# Side-chain changes in a minibinder against an Actinomycetota glutaredoxin family protein

The starting design is an 84-residue minibinder that lays two helices against a glutaredoxin family protein from Actinomycetota.

Target sequence: MSLVLFSRPGCHLCDDARVILDRLGEPYEEVDITVDDALHAAYLERIPVVALDGKELFELFVDEPALRGRLDRVNRR

Starting design: NLSKKEKTALDFKQMAIEFTAYIRSELAAGVSPSELRKKIKRFKARLARMRRQLKNMSPLTKRILNEVASMLEELLREVEAAMN

Here is the predicted structure of the unmutated complex.
Amino acid sequence: MSLVLFSRPGCHLCDDARVILDRLGEPYEEVDITVDDALHAAYLERIPVVALDGKELFELFVDEPALRGRLDRVNRR
Amino acid sequence: NLSKKEKTALDFKQMAIEFTAYIRSELAAGVSPSELRKKIKRFKARLARMRRQLKNMSPLTKRILNEVASMLEELLREVEAAMN
Repeated sequence: MSLVLFSRPGCHLCDDARVILDRLGEPYEEVDITVDDALHAAYLERIPVVALDGKELFELFVDEPALRGRLDRVNRR
Repeated sequence: NLSKKEKTALDFKQMAIEFTAYIRSELAAGVSPSELRKKIKRFKARLARMRRQLKNMSPLTKRILNEVASMLEELLREVEAAMN
């Protein structure tokens, strides 16, 4: 299972997404889009973006109940 | 709650500022204006989604999003002018 948050420093929407991800308790990788030109071009107007196993599930706003349900199915908790 | 909507609008404005700088840089570097126009139209669609998401907006929040709209319209005019 690969949970990824695409973000940047100084982004309050990204802070909100981070709070949601932290609350869910699943490990995730945070990717700073400003460190690479291709990442920046792909994501600058879309962040925060949350992806699970390479599939982008949410952008701008994270639906916490939907993400929790998706993670529960993957983890079978 | 009131400060959360204002923070969201300010974030979106910051994204628009950086997006504008990015598009202008790409245009100067010779990237296809048609492709840049598509990105601008996508951002405008996200602004429309933001307006729907942030119900009961304060006058400040509305003003911030209107500023974003104006920035995107100006940027679109610049890119469309380059499509000759």

On binder helix 1, Lys4, Thr8 and Asp11 meet a helical patch formed by target His12, Leu13 and Asp16. Farther along, binder Met15, Phe19 and Tyr22 follow the target from Ala41 into the loop around Glu45. Binder helix 2 presents arginines to target Glu45 and Glu59 and rests against target Leu60 and Phe61. All structures here are computed, and outcomes reflect predicted interface scores, not measured affinities.

## Round 1: D11N

Binder Asp11, on helix 1, lies against target His12 and Leu13 and hydrogen bonds to their backbone. With asparagine in its place, the design scores level with the incumbent, and the change is not kept.

Asn11 stays against both residues but loses the hydrogen bonds. Either these bonds contribute little, or new packing elsewhere, including binder Phe12 and Met15 against target Leu13, offsets their loss.

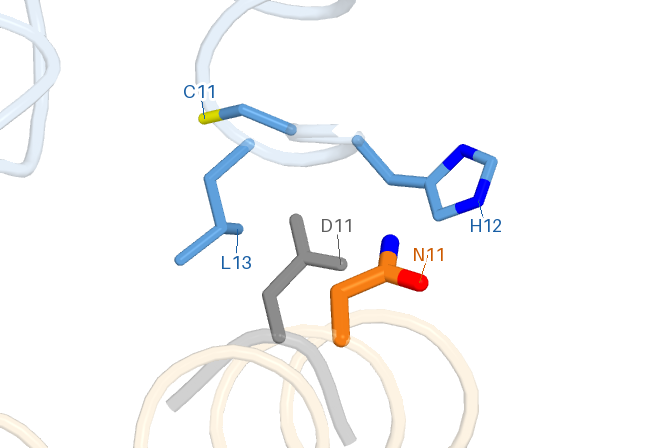
D11N, with the old side chain in gray, the new one in orange, and target Cys11, His12 and Leu13 in blue. Here and below, any dashes link polar atoms that lie close in one sampled model; some don't hold up in repeat predictions, and the text doesn't count them.

## Round 2: T8F

Phenylalanine replaces binder Thr8, a helix 1 residue that touches target Leu13 and Phe61. The predicted effect is large and positive, and T8F becomes the incumbent.

Phe8 keeps those contacts and extends to target His12 and Asp16, while binder Met50 now reaches target Leu13. The ring probably covers the hydrophobic patch more completely than the small, partly polar threonine can.

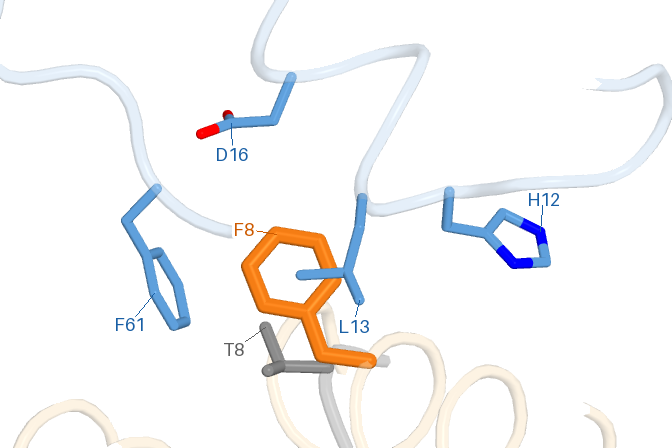
T8F with target His12, Leu13, Asp16 and Phe61.

## Round 3: R49Y

Binder Arg49, on helix 2, hydrogen bonds to the backbone of target Glu59, a strand residue. Changed to tyrosine, it gives a design that scores far below the incumbent, so arginine stays.

Tyr49 finds no stable partner and the pose shifts. Binder Lys4 loses its salt bridge to target Asp16, and binder Phe8 leaves target His12 and Asp16. This suggests that the arginine helps position the whole binder.

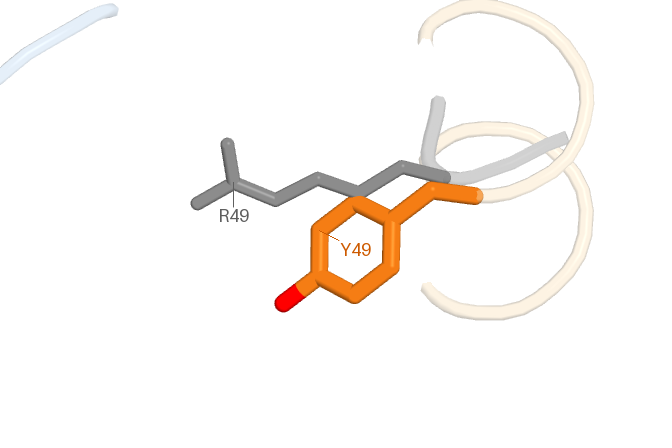
R49Y, with the old binder superposed on the new pose and no target residue near enough to draw.

## Round 4: M15Q

In the incumbent, binder Met15 on helix 1 packs against target Glu45 and Ile47. A glutamine here underperforms by a wide margin in silico and is discarded.

Gln15 only grazes target Cys11, Leu44 and Ile47, and binder Asp11 and Phe12 lose contact with target Leu13 and Leu60, respectively. Although similar in length, the polar amide appears to be a poor substitute for methionine's nonpolar packing.

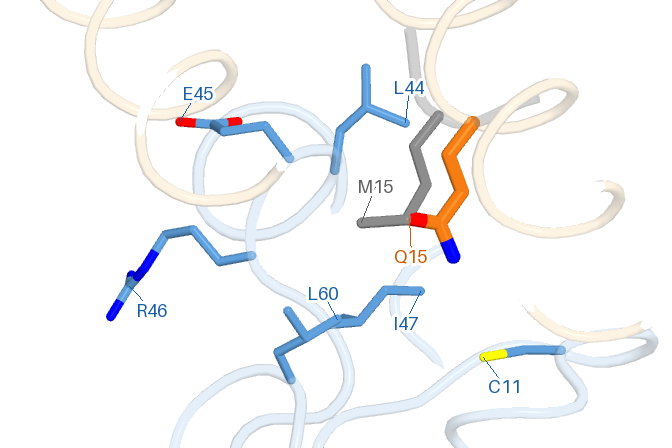
M15Q with target Cys11, Leu44, Glu45, Arg46, Ile47 and Leu60.

## Round 5: F19N

Binder Phe19, which rests on target Leu44 and Glu45 one turn farther along helix 1, becomes asparagine. The variant is far inferior by the score, and Phe19 is retained.

Asn19 scarcely reaches either residue, and neighbouring binder Tyr22 loses target Leu44. A short polar side chain probably cannot supply the broad surface that the ring offers this loop.

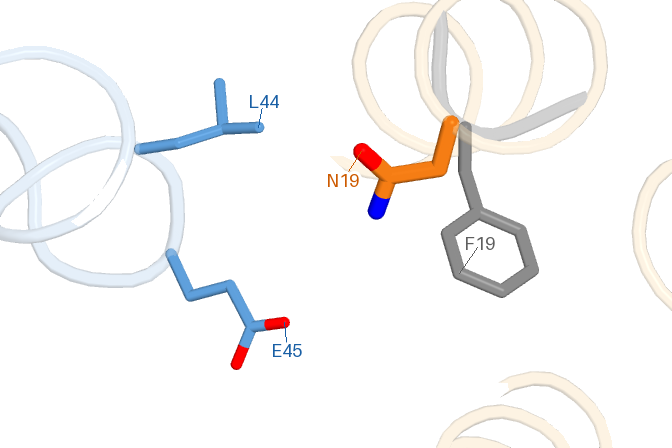
F19N with target Leu44 and Glu45, the old binder superposed on the new pose.

## Round 6: K39R

Binder Lys39, on helix 2, has no persistent contact with the target and is changed to arginine. This design outperforms the incumbent in silico, and T8F+K39R is carried forward.

Arg39 hydrogen bonds to the backbone of target Ala41 and forms a salt bridge with target Glu45. Since the charge is unchanged, the gain likely comes from the reach and hydrogen-bonding geometry of the guanidinium group.

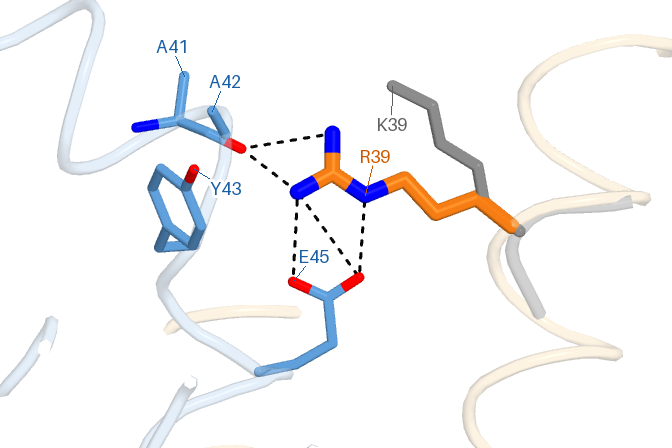
K39R with target Ala41, Ala42, Tyr43 and Glu45.

## Round 7: F8D

Aspartate replaces binder Phe8, which covers target His12, Leu13, Asp16 and Phe61. The predicted effect is strongly negative, and the incumbent stands.

Asp8 packs only against target Leu13 and brings a negative charge close to target Asp16. Lost hydrophobic coverage is a likely cause, possibly compounded by repulsion.

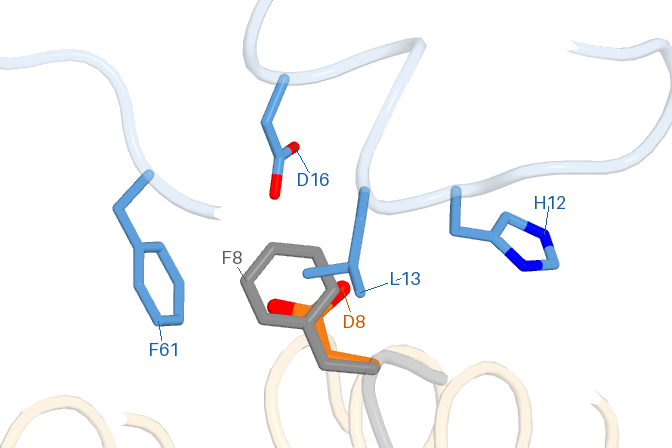
F8D with target His12, Leu13, Asp16 and Phe61.

## Round 8: K7E

Binder Lys7, on helix 1, leans on target His12, and a change to glutamate reverses its charge. The predicted effect is neutral, and lysine remains.

Glu7 makes the same contact, which suggests that this packing depends little on the charge at the side chain's tip.

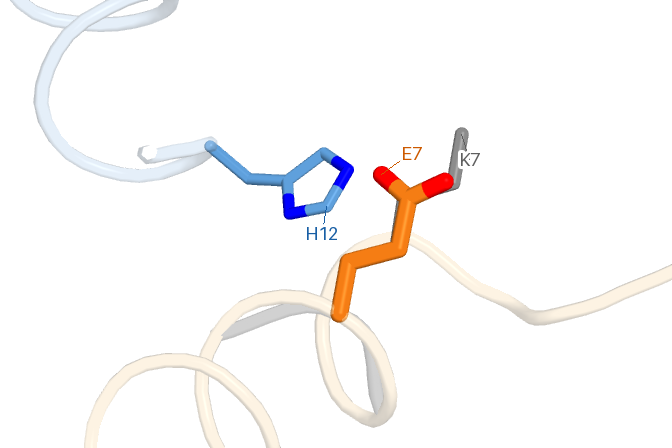
K7E beside target His12.

## Round 9: R46Q

Binder Arg46, on helix 2, hydrogen bonds to the backbone of target Glu45 and Arg46, packs against target Arg46 and Leu60, and forms a salt bridge with target Glu59. Its glutamine variant scores about the same as the incumbent and is not adopted.

Gln46 hydrogen bonds to target Glu59 and still touches target Leu60. These contacts may suffice, or removing a positive charge near target Arg46 may compensate for those lost. A well-connected residue can thus still be replaceable.

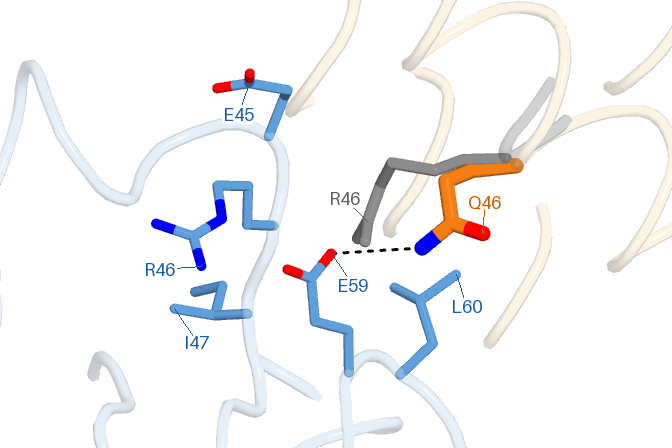
Binder R46Q with target Glu45, Arg46, Ile47, Glu59 and Leu60.

## Round 10: K4R

Near the start of helix 1, binder Lys4 forms a salt bridge with target Asp16. With arginine substituted, the design scores far below the incumbent, and the change is dropped.

Arg4 forms the same salt bridge, so the contacts do not explain the result.

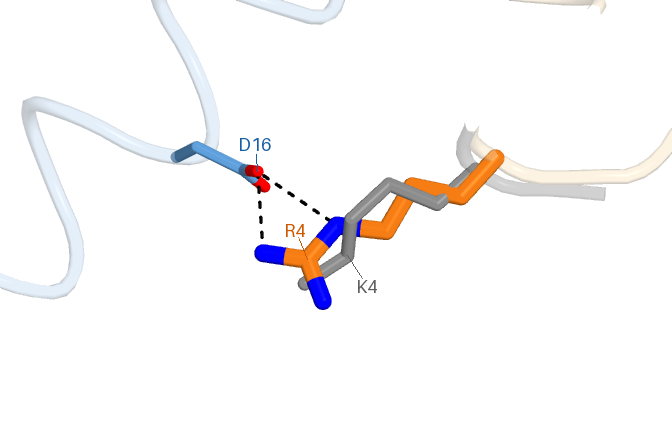
K4R beside target Asp16.

## Round 11: F8N

Binder Phe8, in contact with target His12, Leu13, Asp16 and Phe61, now becomes asparagine. The variant underperforms severely in silico, leaving phenylalanine in place.

Asn8 touches target Leu13 and hydrogen bonds to target Asp16, but misses target His12 and Phe61. Because threonine, aspartate and asparagine all fall well short of phenylalanine, a need for nonpolar bulk fits this position better than charge repulsion alone.

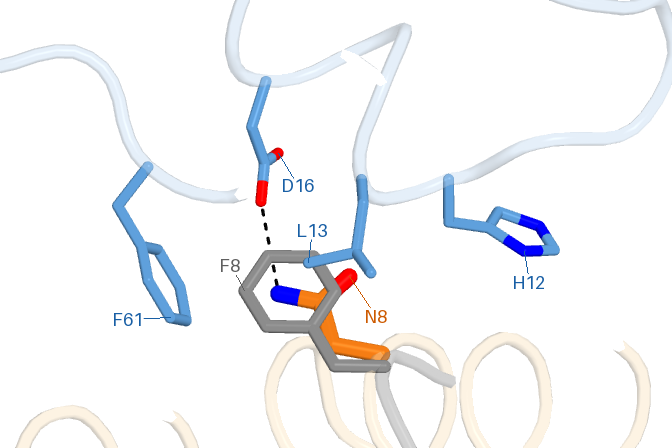
F8N with target His12, Leu13, Asp16 and Phe61.

## Round 12: F43Q

Glutamine replaces binder Phe43, a helix 2 residue lying against target Glu45. The design is superior by the score, making T8F+K39R+F43Q the incumbent.

Gln43 preserves the packing and adds a hydrogen bond to the backbone of target Glu45. An amide plausibly suits this polar stretch of loop better than a ring does. Other contacts also rearrange: binder Leu54 gains target Phe61, for example, while binder Phe19 loses target Leu44.

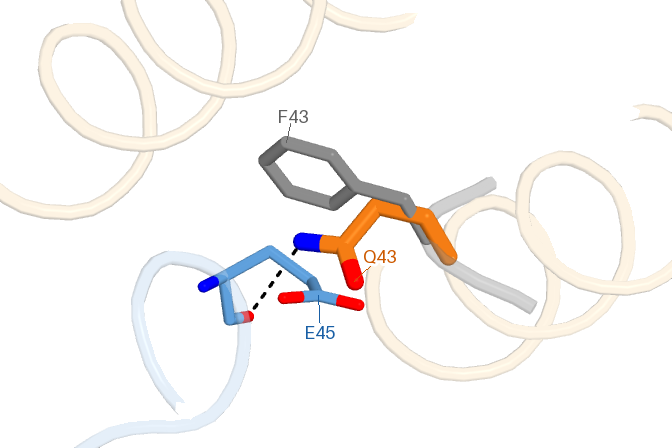
F43Q beside target Glu45.

## Round 13: K7E

Binder Lys7 still touches target His12 in the new incumbent, where it is again changed to glutamate. The two designs are comparable by the score, and lysine is kept.

Glu7 retains the contact, as in round 8, supporting the inference that either charge is acceptable here.

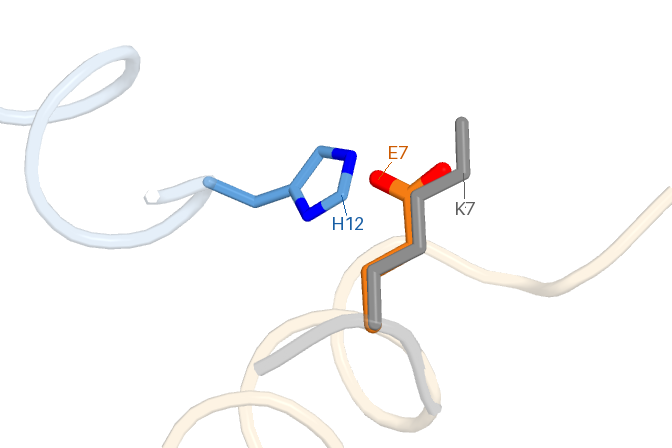
K7E with target His12.

## Round 14: M15Q

Binder Met15, now packed against target Glu45, Arg46 and Ile47, is changed to glutamine in this background. The predicted effect is negative, and methionine stays.

This time Gln15 hydrogen bonds to the backbone of target Glu45 and Ile47. Those bonds may explain why the penalty is milder than in round 4, but they apparently do not repay the lost packing.

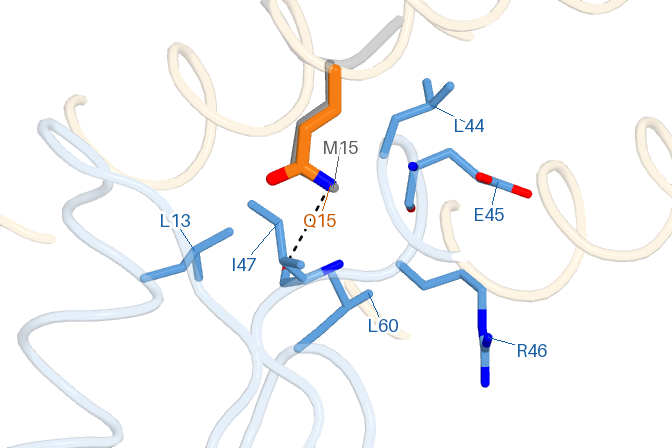
M15Q with target Leu13, Leu44, Glu45, Arg46, Ile47 and Leu60.

## Round 15: R49Y

Binder Arg49 now holds target Glu59 through both a backbone hydrogen bond and a salt bridge. Substituting tyrosine makes the design far inferior by the score, and the incumbent is unchanged.

Tyr49 again has no lasting target contact. On the other helix, binder Lys4 loses its salt bridge and binder Phe8 separates from target His12 and Leu13, consistent with an anchoring role for the arginine.

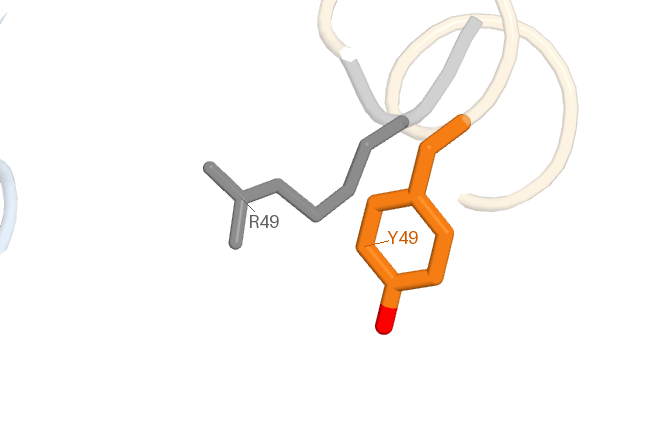
R49Y, with the old binder overlaid on the new pose and no target residue within drawing range.

## Round 16: Y22L

Leucine replaces binder Tyr22, which sits on helix 1 against target Ala41 and Leu44. The variant scores far below the incumbent and is set aside.

Leu22 reaches only target Ala41. Binder Arg39 also loses its bonds to target Ala41 and Glu45, and binder Gln43 loses its backbone hydrogen bond. The larger tyrosine may seat this end of the interface so that helix 2 can make its polar contacts.

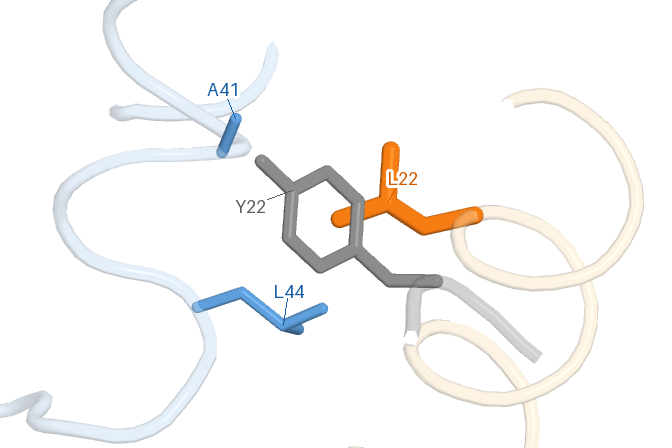
Y22L with target Ala41 and Leu44.

## Round 17: F19L

Binder Phe19, which contacts target Glu45 in the incumbent, becomes leucine. The design underperforms in silico, so the change is not kept.

Leu19 packs against target Leu44 and Glu45, yet farther back along the helix binder Lys4 loses its salt bridge and binder Phe8 loses target His12 and Asp16. Leucine costs less than asparagine did in an earlier background, suggesting that hydrophobicity helps and that the ring's shape also matters.

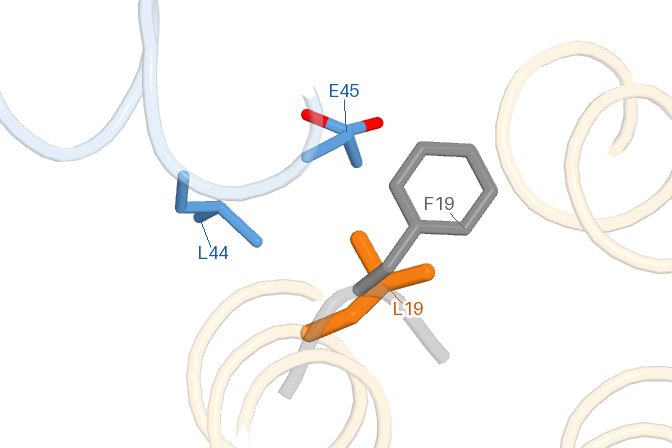
F19L with target Leu44 and Glu45.

## The final design: T8F+K39R+F43Q

The best design overall carries T8F+K39R+F43Q. It scores far above the starting design, and its interface is predicted with confidence.

Final sequence: NLSKKEKFALDFKQMAIEFTAYIRSELAAGVSPSELRKRIKRQKARLARMRRQLKNMSPLTKRILNEVASMLEELLREVEAAMN

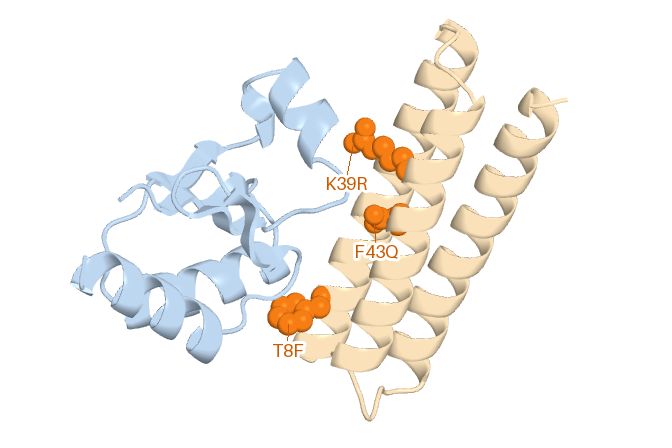
The final complex, with the target in pale blue, the binder in pale orange, and the side chains of T8F+K39R+F43Q as orange spheres.

## What the predictions favor

On binder helix 1, the predictions favor large side chains with ample nonpolar surface. Binder Phe8, the source of the largest gain, covers the patch around target Leu13 and Phe61. Binder Met15, Phe19 and Tyr22 pack along the target from Ala41 to Ile47. Polar replacements at positions 8, 15 and 19 are disfavored, even where they add hydrogen bonds, as is leucine in place of the rings at 19 and 22.

On binder helix 2, they favor long hydrogen-bond donors that reach the target backbone: binder Arg39 at target Ala41, binder Gln43 at target Glu45, and binder Arg49 at target Glu59. The arginines also pair with target Glu45 and Glu59, respectively. Tyrosine at binder position 49 is best avoided, since it appears to unsettle helix 1 as well.

The binder tolerates K7E, D11N and R46Q individually, but a conserved charge is no guarantee of a conserved score: the predictions prefer arginine to lysine at position 39 and strongly prefer lysine to arginine at position 4, opposite target Asp16.